# Mutating a nanobody against a DUF1330 domain-containing protein

The target is a DUF1330 domain-containing protein from Mycobacteriaceae.

Target sequence: MTELPDISGALNDFPADAPVQMVNLLKFKEPDGLDSYLQYGAGVAPLLERAGAKVRYGGSMPAVLLGEEAKPWWDVILIVEYPTPAAFLEMVTSEEYAAVHVHRAAALERGELIATSNWPLTA

Starting nanobody, numbered sequentially along the chain: QVQLQESGGGLVQAGGSLRLSCAVSGSNVGFLREDWYRQAPGKQRELVASLILPKSTNYADSVKGRFTITRDNAKNTVYLQMNSLKPEDTAVYYCHALRMVFGSPSWTEQYWGQGTQVTVSS

The two are predicted to dock like this:
């Protein structure tokens, strides 16, 4: 399955000159998935810096307080902000990214990457 | 600042049991795993047991079935229950924690205790 054409098309509706927030919902394979993900993290960190990306939130140990599911399917959430959709696409289509992405793929039992834009909030 | 403090080491006869404790002071927010390592004289430090986010445990083959790692969240303390001890288990045991820290070169920080000696006599 190719994800790159689907990713590009999904981002066409996002403002080209505004930040995009990528929501990562991650379930790690046991017992070694987290180690693989940290290997991905070490490799991707310089690529994120070059792209101008910033990790805005990391969370773990989710619990459902209100909802229809007894527990979340994911272990960790990471929200990464890219300065534009193009900055994200340039990074994820690079050969350097492909070389580290194998560690992300090896780490996850299940993962979702969801693009969002800012919802205006009152301060 | 995170500090790890081991206790519970000592001298024990083969076949006996010990429980090691690692008290964690400071925040454990972002800890991805907590481990016990050991180092025997003249040997490299080796991983013995891990508590891995969210609830996984892992053990070295040499201790499987004999050692158990657990956590008391209220006391912020990690335990290593060591049963059926053998002279080969003689080592300094170290508590270790791995935290995720975004913005660092490897996205992680490590913390080590000072170690506690376990000696198993024949």
């Amino acid at each position: 399955m190719t994800e790159l054409p689907d990713i590009s098309g999904a981002l066409n509706d996002f403002p080209a000159d505004a930040p995009v927030q990528m929501v990562n919902l991650l379930k790690f394979k046991e017992p070694d998935g987290l180690d693989s993900y940290l290997q991905y993290g070490a490799g991707v960190a310089p690529l994120l810096e070059r792209a101008g990306a910033k990790v805005r939130y990391g969370g773990s140990m989710p619990a459902v307080l209100l909802g229809e599911e007894a527990k979340p399917w994911w272990d960790v959430i990471l929200i990464v902000e890219y300065p534009t959709p193009a900055a994200f696409l340039e990074m994820v289509t690079s050969e350097e990214y492909a070389a580290v992405h194998v560690h992300r793929a090896a780490a996850l039992e299940r993962g979702e990457l969801i693009a969002t834009s800012n919802w205006p909030l009152t301060a | 600042q995170v500090q790890l403090q081991e206790s519970g080491g000592g001298l024990v006869q083969a076949g006996g049991s010990l429980r090691l404790s690692c008290a964690v002071s400071g925040s454990n927010v972002g800890f991805l795993r907590e481990d016990w390592y050991r180092q025997a004289p003249g040997k490299q430090r080796e991983l013995v047991a891990s508590l891995i986010l969210p609830k996984s445990t892992n053990y070295a083959d040499s201790v499987k079935g004999r050692f158990t790692i657990t956590r008391d969240n209220a006391k912020n303390t990690v335990y290593l229950q060591m049963n059926s001890l053998k002279p080969e288990d003689t080592a300094v045991y170290y508590c270790h924690a791995l935290r995720m820290v975004f913005g660092s070169p490897s996205w992680t920080e490590q913390y080590w205790g000072q170690g506690t000696q376990v000696t198993v006599s024949s």

Every structure and outcome here is a computed prediction, and nothing has been measured in the lab.

1. Leu32Pro changes CDR1 of the starting design, which has no reliable placement on the target, so the leucine has no assignable contacts. Predicted affinity decreases, and Leu32 stays. The variant cannot be placed reliably either, leaving no contacts to explain the drop.

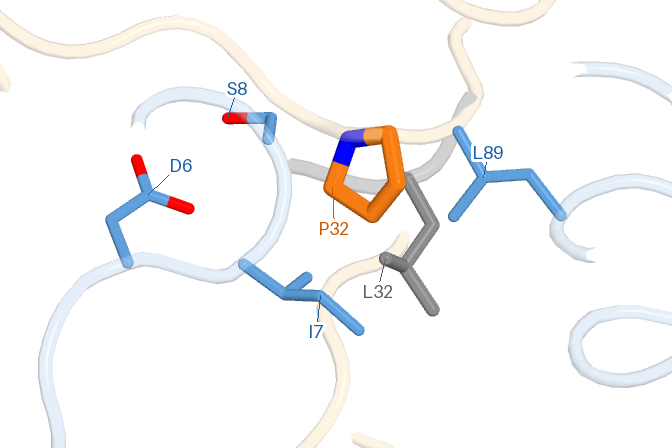
Leu32Pro near target Asp6, Ile7, Ser8 and Leu89, with the old binder laid onto the new pose, the old side chain gray, the new one orange and target residues blue. Only one of the repeated predictions is pictured each time, with dashes for its possible hydrogen bonds; the discussion ignores those that don't recur across predictions.

2. Trp107Phe puts a smaller aromatic ring in CDR3 of the starting design, where the tryptophan's partners are likewise unknown. This variant is predicted to bind more weakly and is dropped. Its position on the target is still uncertain, so any advantage of the larger ring is only a guess.

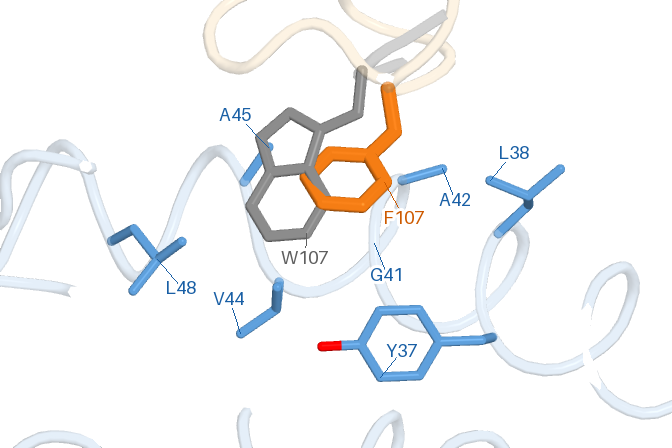
Trp107Phe with target Tyr37, Leu38, Gly41, Ala42, Val44, Ala45 and Leu48.

3. Phe102Ala cuts another CDR3 aromatic, also without defined partners, back to a methyl group. The mutation is predicted to diminish binding, and the starting design stands. Losing hydrophobic surface could be the cause, but there is no trustworthy complex in which to check.

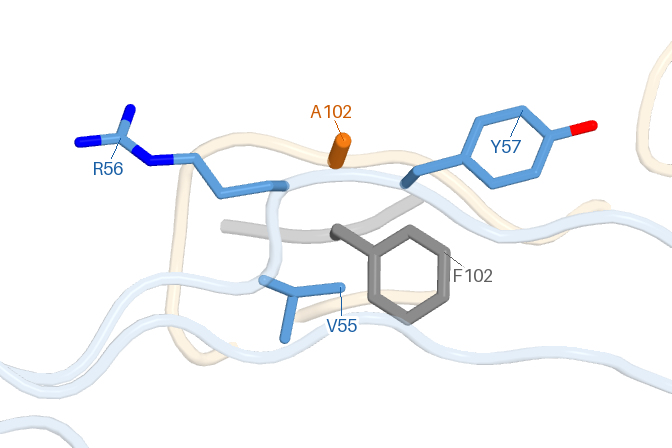
Phe102Ala near target Val55, Arg56 and Tyr57, with the old binder superimposed on the new pose.

4. Lys55Arg exchanges one positive side chain for another in CDR2, where the lysine has no contacts we can trust. Predicted affinity increases, making this the best design so far. The nanobody now settles into an interpretable pose, yet its Arg55 makes no consistent contact with the target, so direct interactions do not explain the gain.

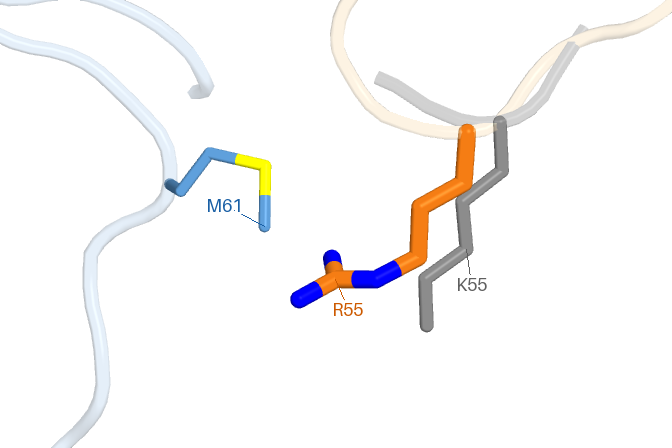
Lys55Arg with target Met61.

5. Leu32Ile, made with Arg55 in place, alters a CDR1 side chain that rests against Leu34 and Leu38 on a target helix. Predicted affinity is essentially unchanged, and the leucine is retained. Isoleucine meets the same two residues, while binder Met100 picks up packing against target Leu38. This hydrophobic patch seems to accept either branching pattern in a side chain of that size.

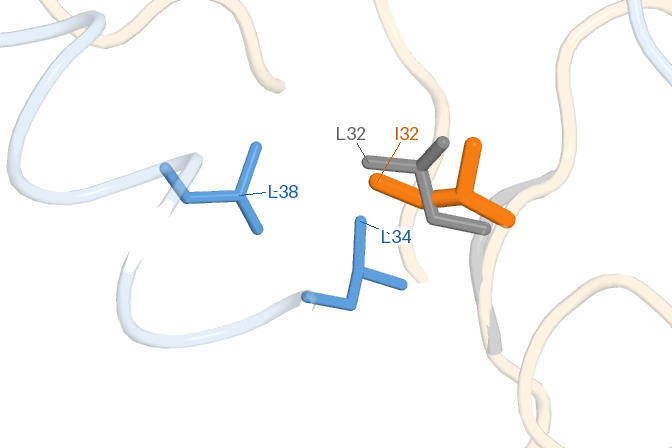
Leu32Ile with target Leu34 and Leu38.

6. Leu32Lys introduces a charge at the same position, where the leucine covers target Leu34 and Leu38. The variant is predicted to bind far more weakly and is discarded. It no longer docks in a dependable way, probably because an amino group is costly to bury against leucines that offer it no polar partner.

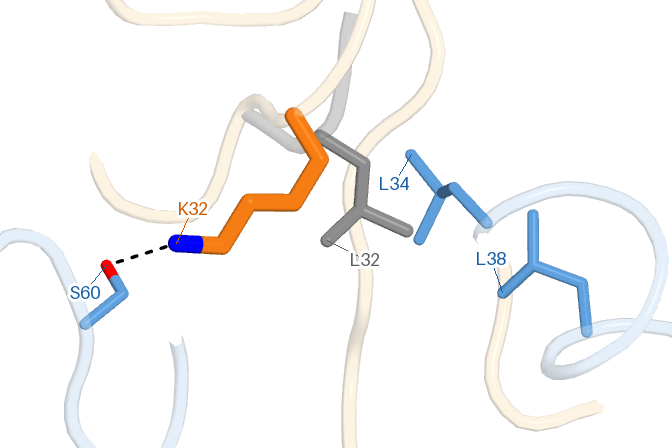
Lysine and leucine compared in Leu32Lys, with target Leu34, Leu38 and Ser60.

7. Arg33Leu replaces the neighbouring CDR1 arginine, which forms a salt bridge with target Asp35. Predicted affinity decreases sharply, so the arginine remains. Leucine cannot pair with the carboxylate, and the whole pose becomes uncertain. The charge pair likely helps hold CDR1 in register on the helix.

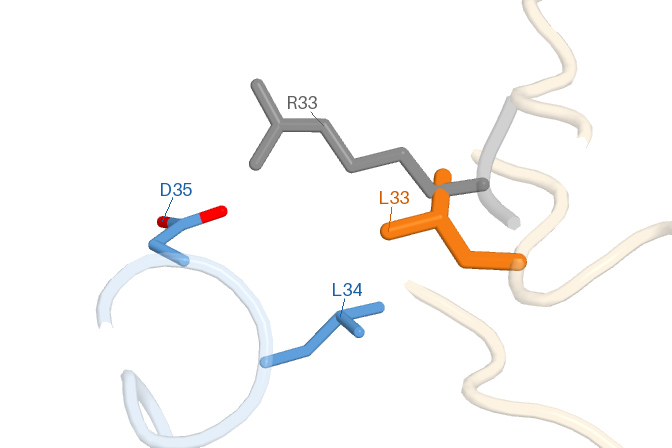
Arg33Leu with target Leu34 and Asp35.

8. Ser56Ala removes the hydroxyl from a CDR2 serine that lies against target Glu30 and hydrogen-bonds to it. This is predicted to diminish binding, and the serine is kept. Alanine still touches Glu30 but makes no hydrogen bond, which suggests that the polar interaction is what matters at this target loop.

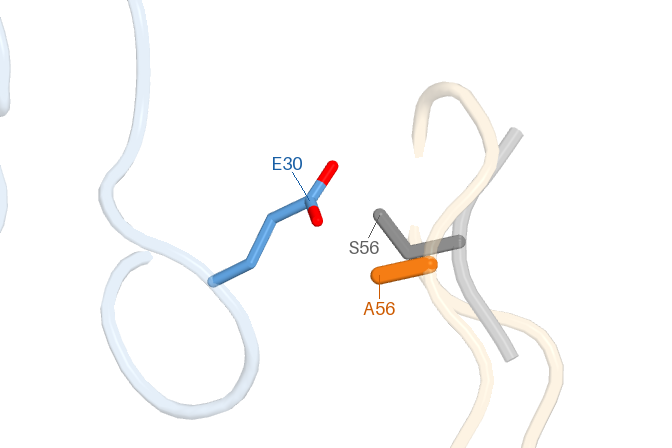
Ser56Ala with target Glu30.

9. Phe102Ile substitutes a branched aliphatic group for the CDR3 ring, which in the best design so far sits on target strand residues Val55 and Leu78. The variant is predicted to bind more weakly and is set aside. Its placement is unreliable, so hydrophobicity alone appears insufficient here, and the ring's reach or flat face may be needed.

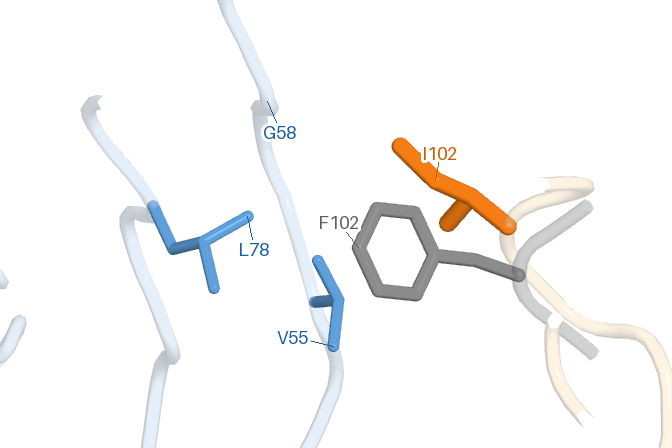
Phe102Ile with target Val55, Gly58 and Leu78.

10. Pro54Arg replaces a CDR2 proline that leans on target Asp75. The mutation is predicted to boost binding and joins Arg55 in the best design so far. Arg54 lies against target Met61, while binder Leu53 leaves target Ser60 and gains contacts with Phe28 and Asp75 of the target. No new salt bridge appears, so the benefit may come from the arginine's long stem and from freeing the backbone to reseat Leu53.

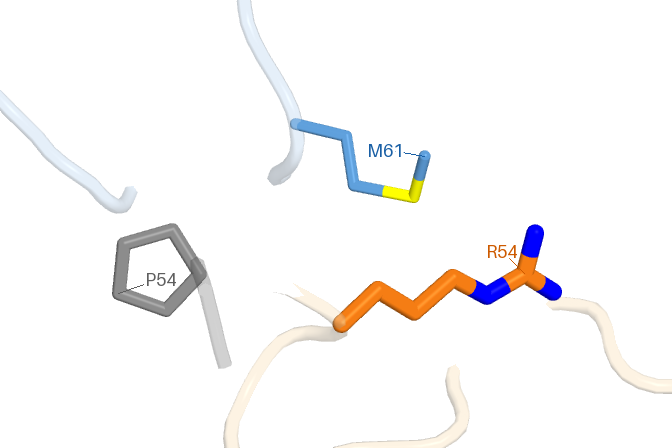
Pro54Arg with target Met61, the old binder overlaid on the new pose.

11. Met100Phe places a ring in CDR3 where the methionine only grazes target Leu38. Predicted affinity decreases, and Met100 stays. The phenylalanine actually makes fuller contact with Leu38, so the contacts do not account for the result. Perhaps a rigid ring is harder to accommodate than a flexible methionine.

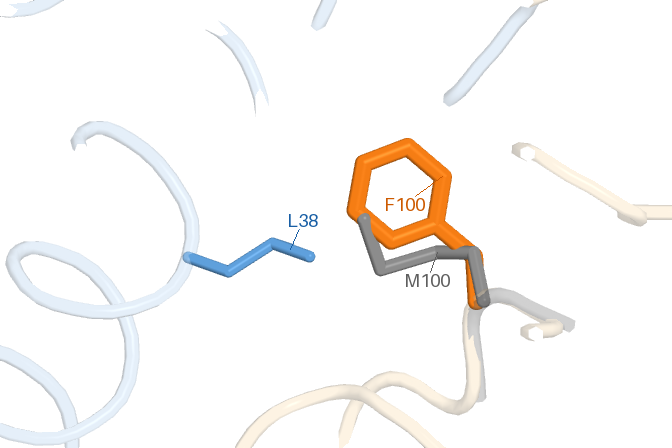
Met100Phe with target Leu38.

12. Asn28Asp, Arg33Lys and Leu98Thr come together in one variant. In CDR1, Asn28 has no regular target partner and Arg33 pairs with target Asp35, while Leu98 in CDR3 just brushes target Leu38. The variant is predicted to bind more tightly, and all three mutations are carried forward. Asp28 still has no regular partner, Lys33 keeps the salt bridge, and Thr98 touches Leu38 as lightly as the leucine did. These contacts do not explain the gain, and no single mutation can be credited, though lysine evidently can serve as the partner for Asp35.

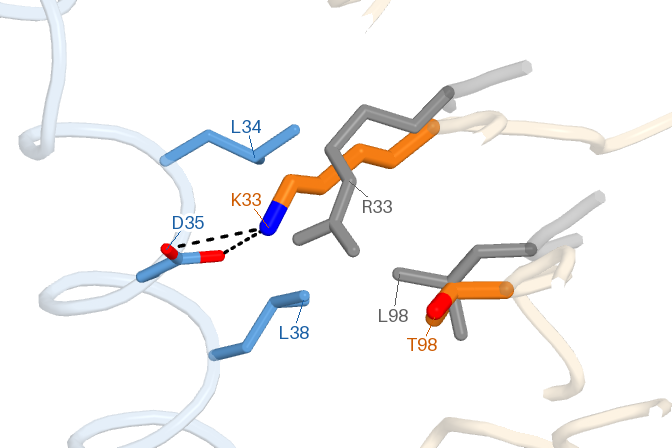
Arg33Lys and Leu98Thr with target Leu34, Asp35 and Leu38.

13. Leu32Tyr brings a phenol ring to the CDR1 position that spans target Leu34 and Leu38. It is predicted to diminish binding greatly and is not kept. Tyrosine retains only Leu34, and although binder Met100 now meets Leu38, binder Leu53 loses target Phe28 and binder Trp107 loses target Ala45 and Leu48. Losses in both other CDRs suggest that the bulky ring shifts the whole nanobody.

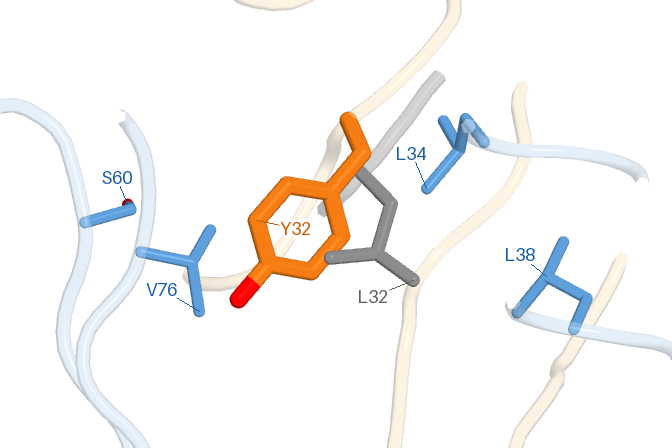
Leu32Tyr with target Leu34, Leu38, Ser60 and Val76.

14. Ile52Phe enlarges a CDR2 side chain that also rests on target Leu34. Predicted affinity decreases steeply, leaving Ile52 in place. The ring still reaches Leu34, but binder Leu53 comes away from target Val76 and binder Trp107 from target Ala45. Binder Arg55 gains a salt bridge with target Asp75 while approaching the like charge of target Lys27. The extra bulk probably displaces the surrounding loops at a cost the new charge pair cannot repay.

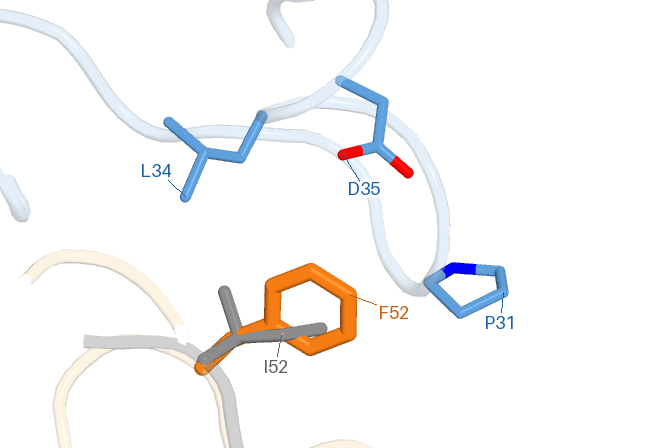
Ile52Phe with target Pro31, Leu34 and Asp35.

15. Leu32Pro returns, now in the best design so far, where the leucine contacts target Leu34 and Leu38. This variant is predicted to bind much more weakly and is rejected. Proline only skims Leu34 and loses Leu38, which binder Met100 picks up. Proline is probably too short to cover the patch, and it may also distort the CDR1 backbone.

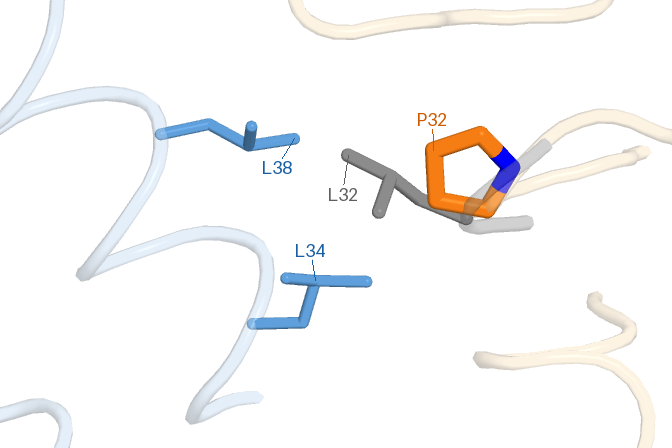
Leu32Pro with target Leu34 and Leu38.

The best design overall is variant 12, which carries Asn28Asp, Arg33Lys, Pro54Arg, Lys55Arg and Leu98Thr. It is predicted to bind far more tightly than the starting nanobody, although its interface is modelled with only moderate confidence.

Final sequence: QVQLQESGGGLVQAGGSLRLSCAVSGSDVGFLKEDWYRQAPGKQRELVASLILRRSTNYADSVKGRFTITRDNAKNTVYLQMNSLKPEDTAVYYCHATRMVFGSPSWTEQYWGQGTQVTVSS

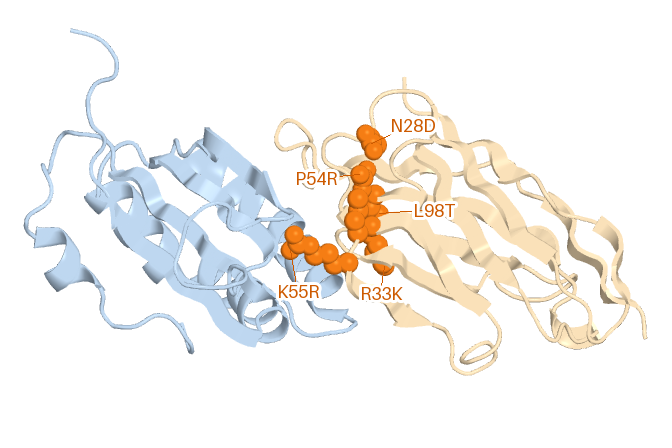
The whole final complex, with the target pale blue, the nanobody pale orange and the side chains that differ from the start as orange spheres.

Against this target, the predictions favor a binder that covers the helical patch at Leu34 and Leu38 with medium-sized aliphatic side chains: leucine or isoleucine at binder position 32, and isoleucine at 52. Beside them, position 33 should carry a positive charge, lysine or arginine, to pair with target Asp35.

In CDR3 they favor two large aromatics. Binder Phe102 covers target Val55 and Leu78, and binder Trp107 lies along target Gly41, Val44, Ala45 and Leu48, where the small helix residues plausibly leave room for a broad ring. Binder Thr108 adds a contact with target Leu38, though its importance is untested.

In CDR2, the preferred arrangement has a serine hydroxyl at 56 for target Glu30 and arginines at 54 and 55. Both arginines rest on target Met61 in the final model, where Arg55 also hydrogen-bonds to the backbone of target Pro62. Two positions that were never mutated complete this side: binder Leu53 against target Phe28, Asp75 and Val76, and binder Asn58 against target Pro31.

The predictions argue most strongly against lysine, proline or tyrosine at binder position 32, phenylalanine at 52, and loss of the charge at 33. They also disfavor shrinking Phe102 or Trp107, removing the hydroxyl at 56, and putting phenylalanine at 100. Around the target's Leu34 and Leu38, a side chain that fits appears to be worth more than a larger one.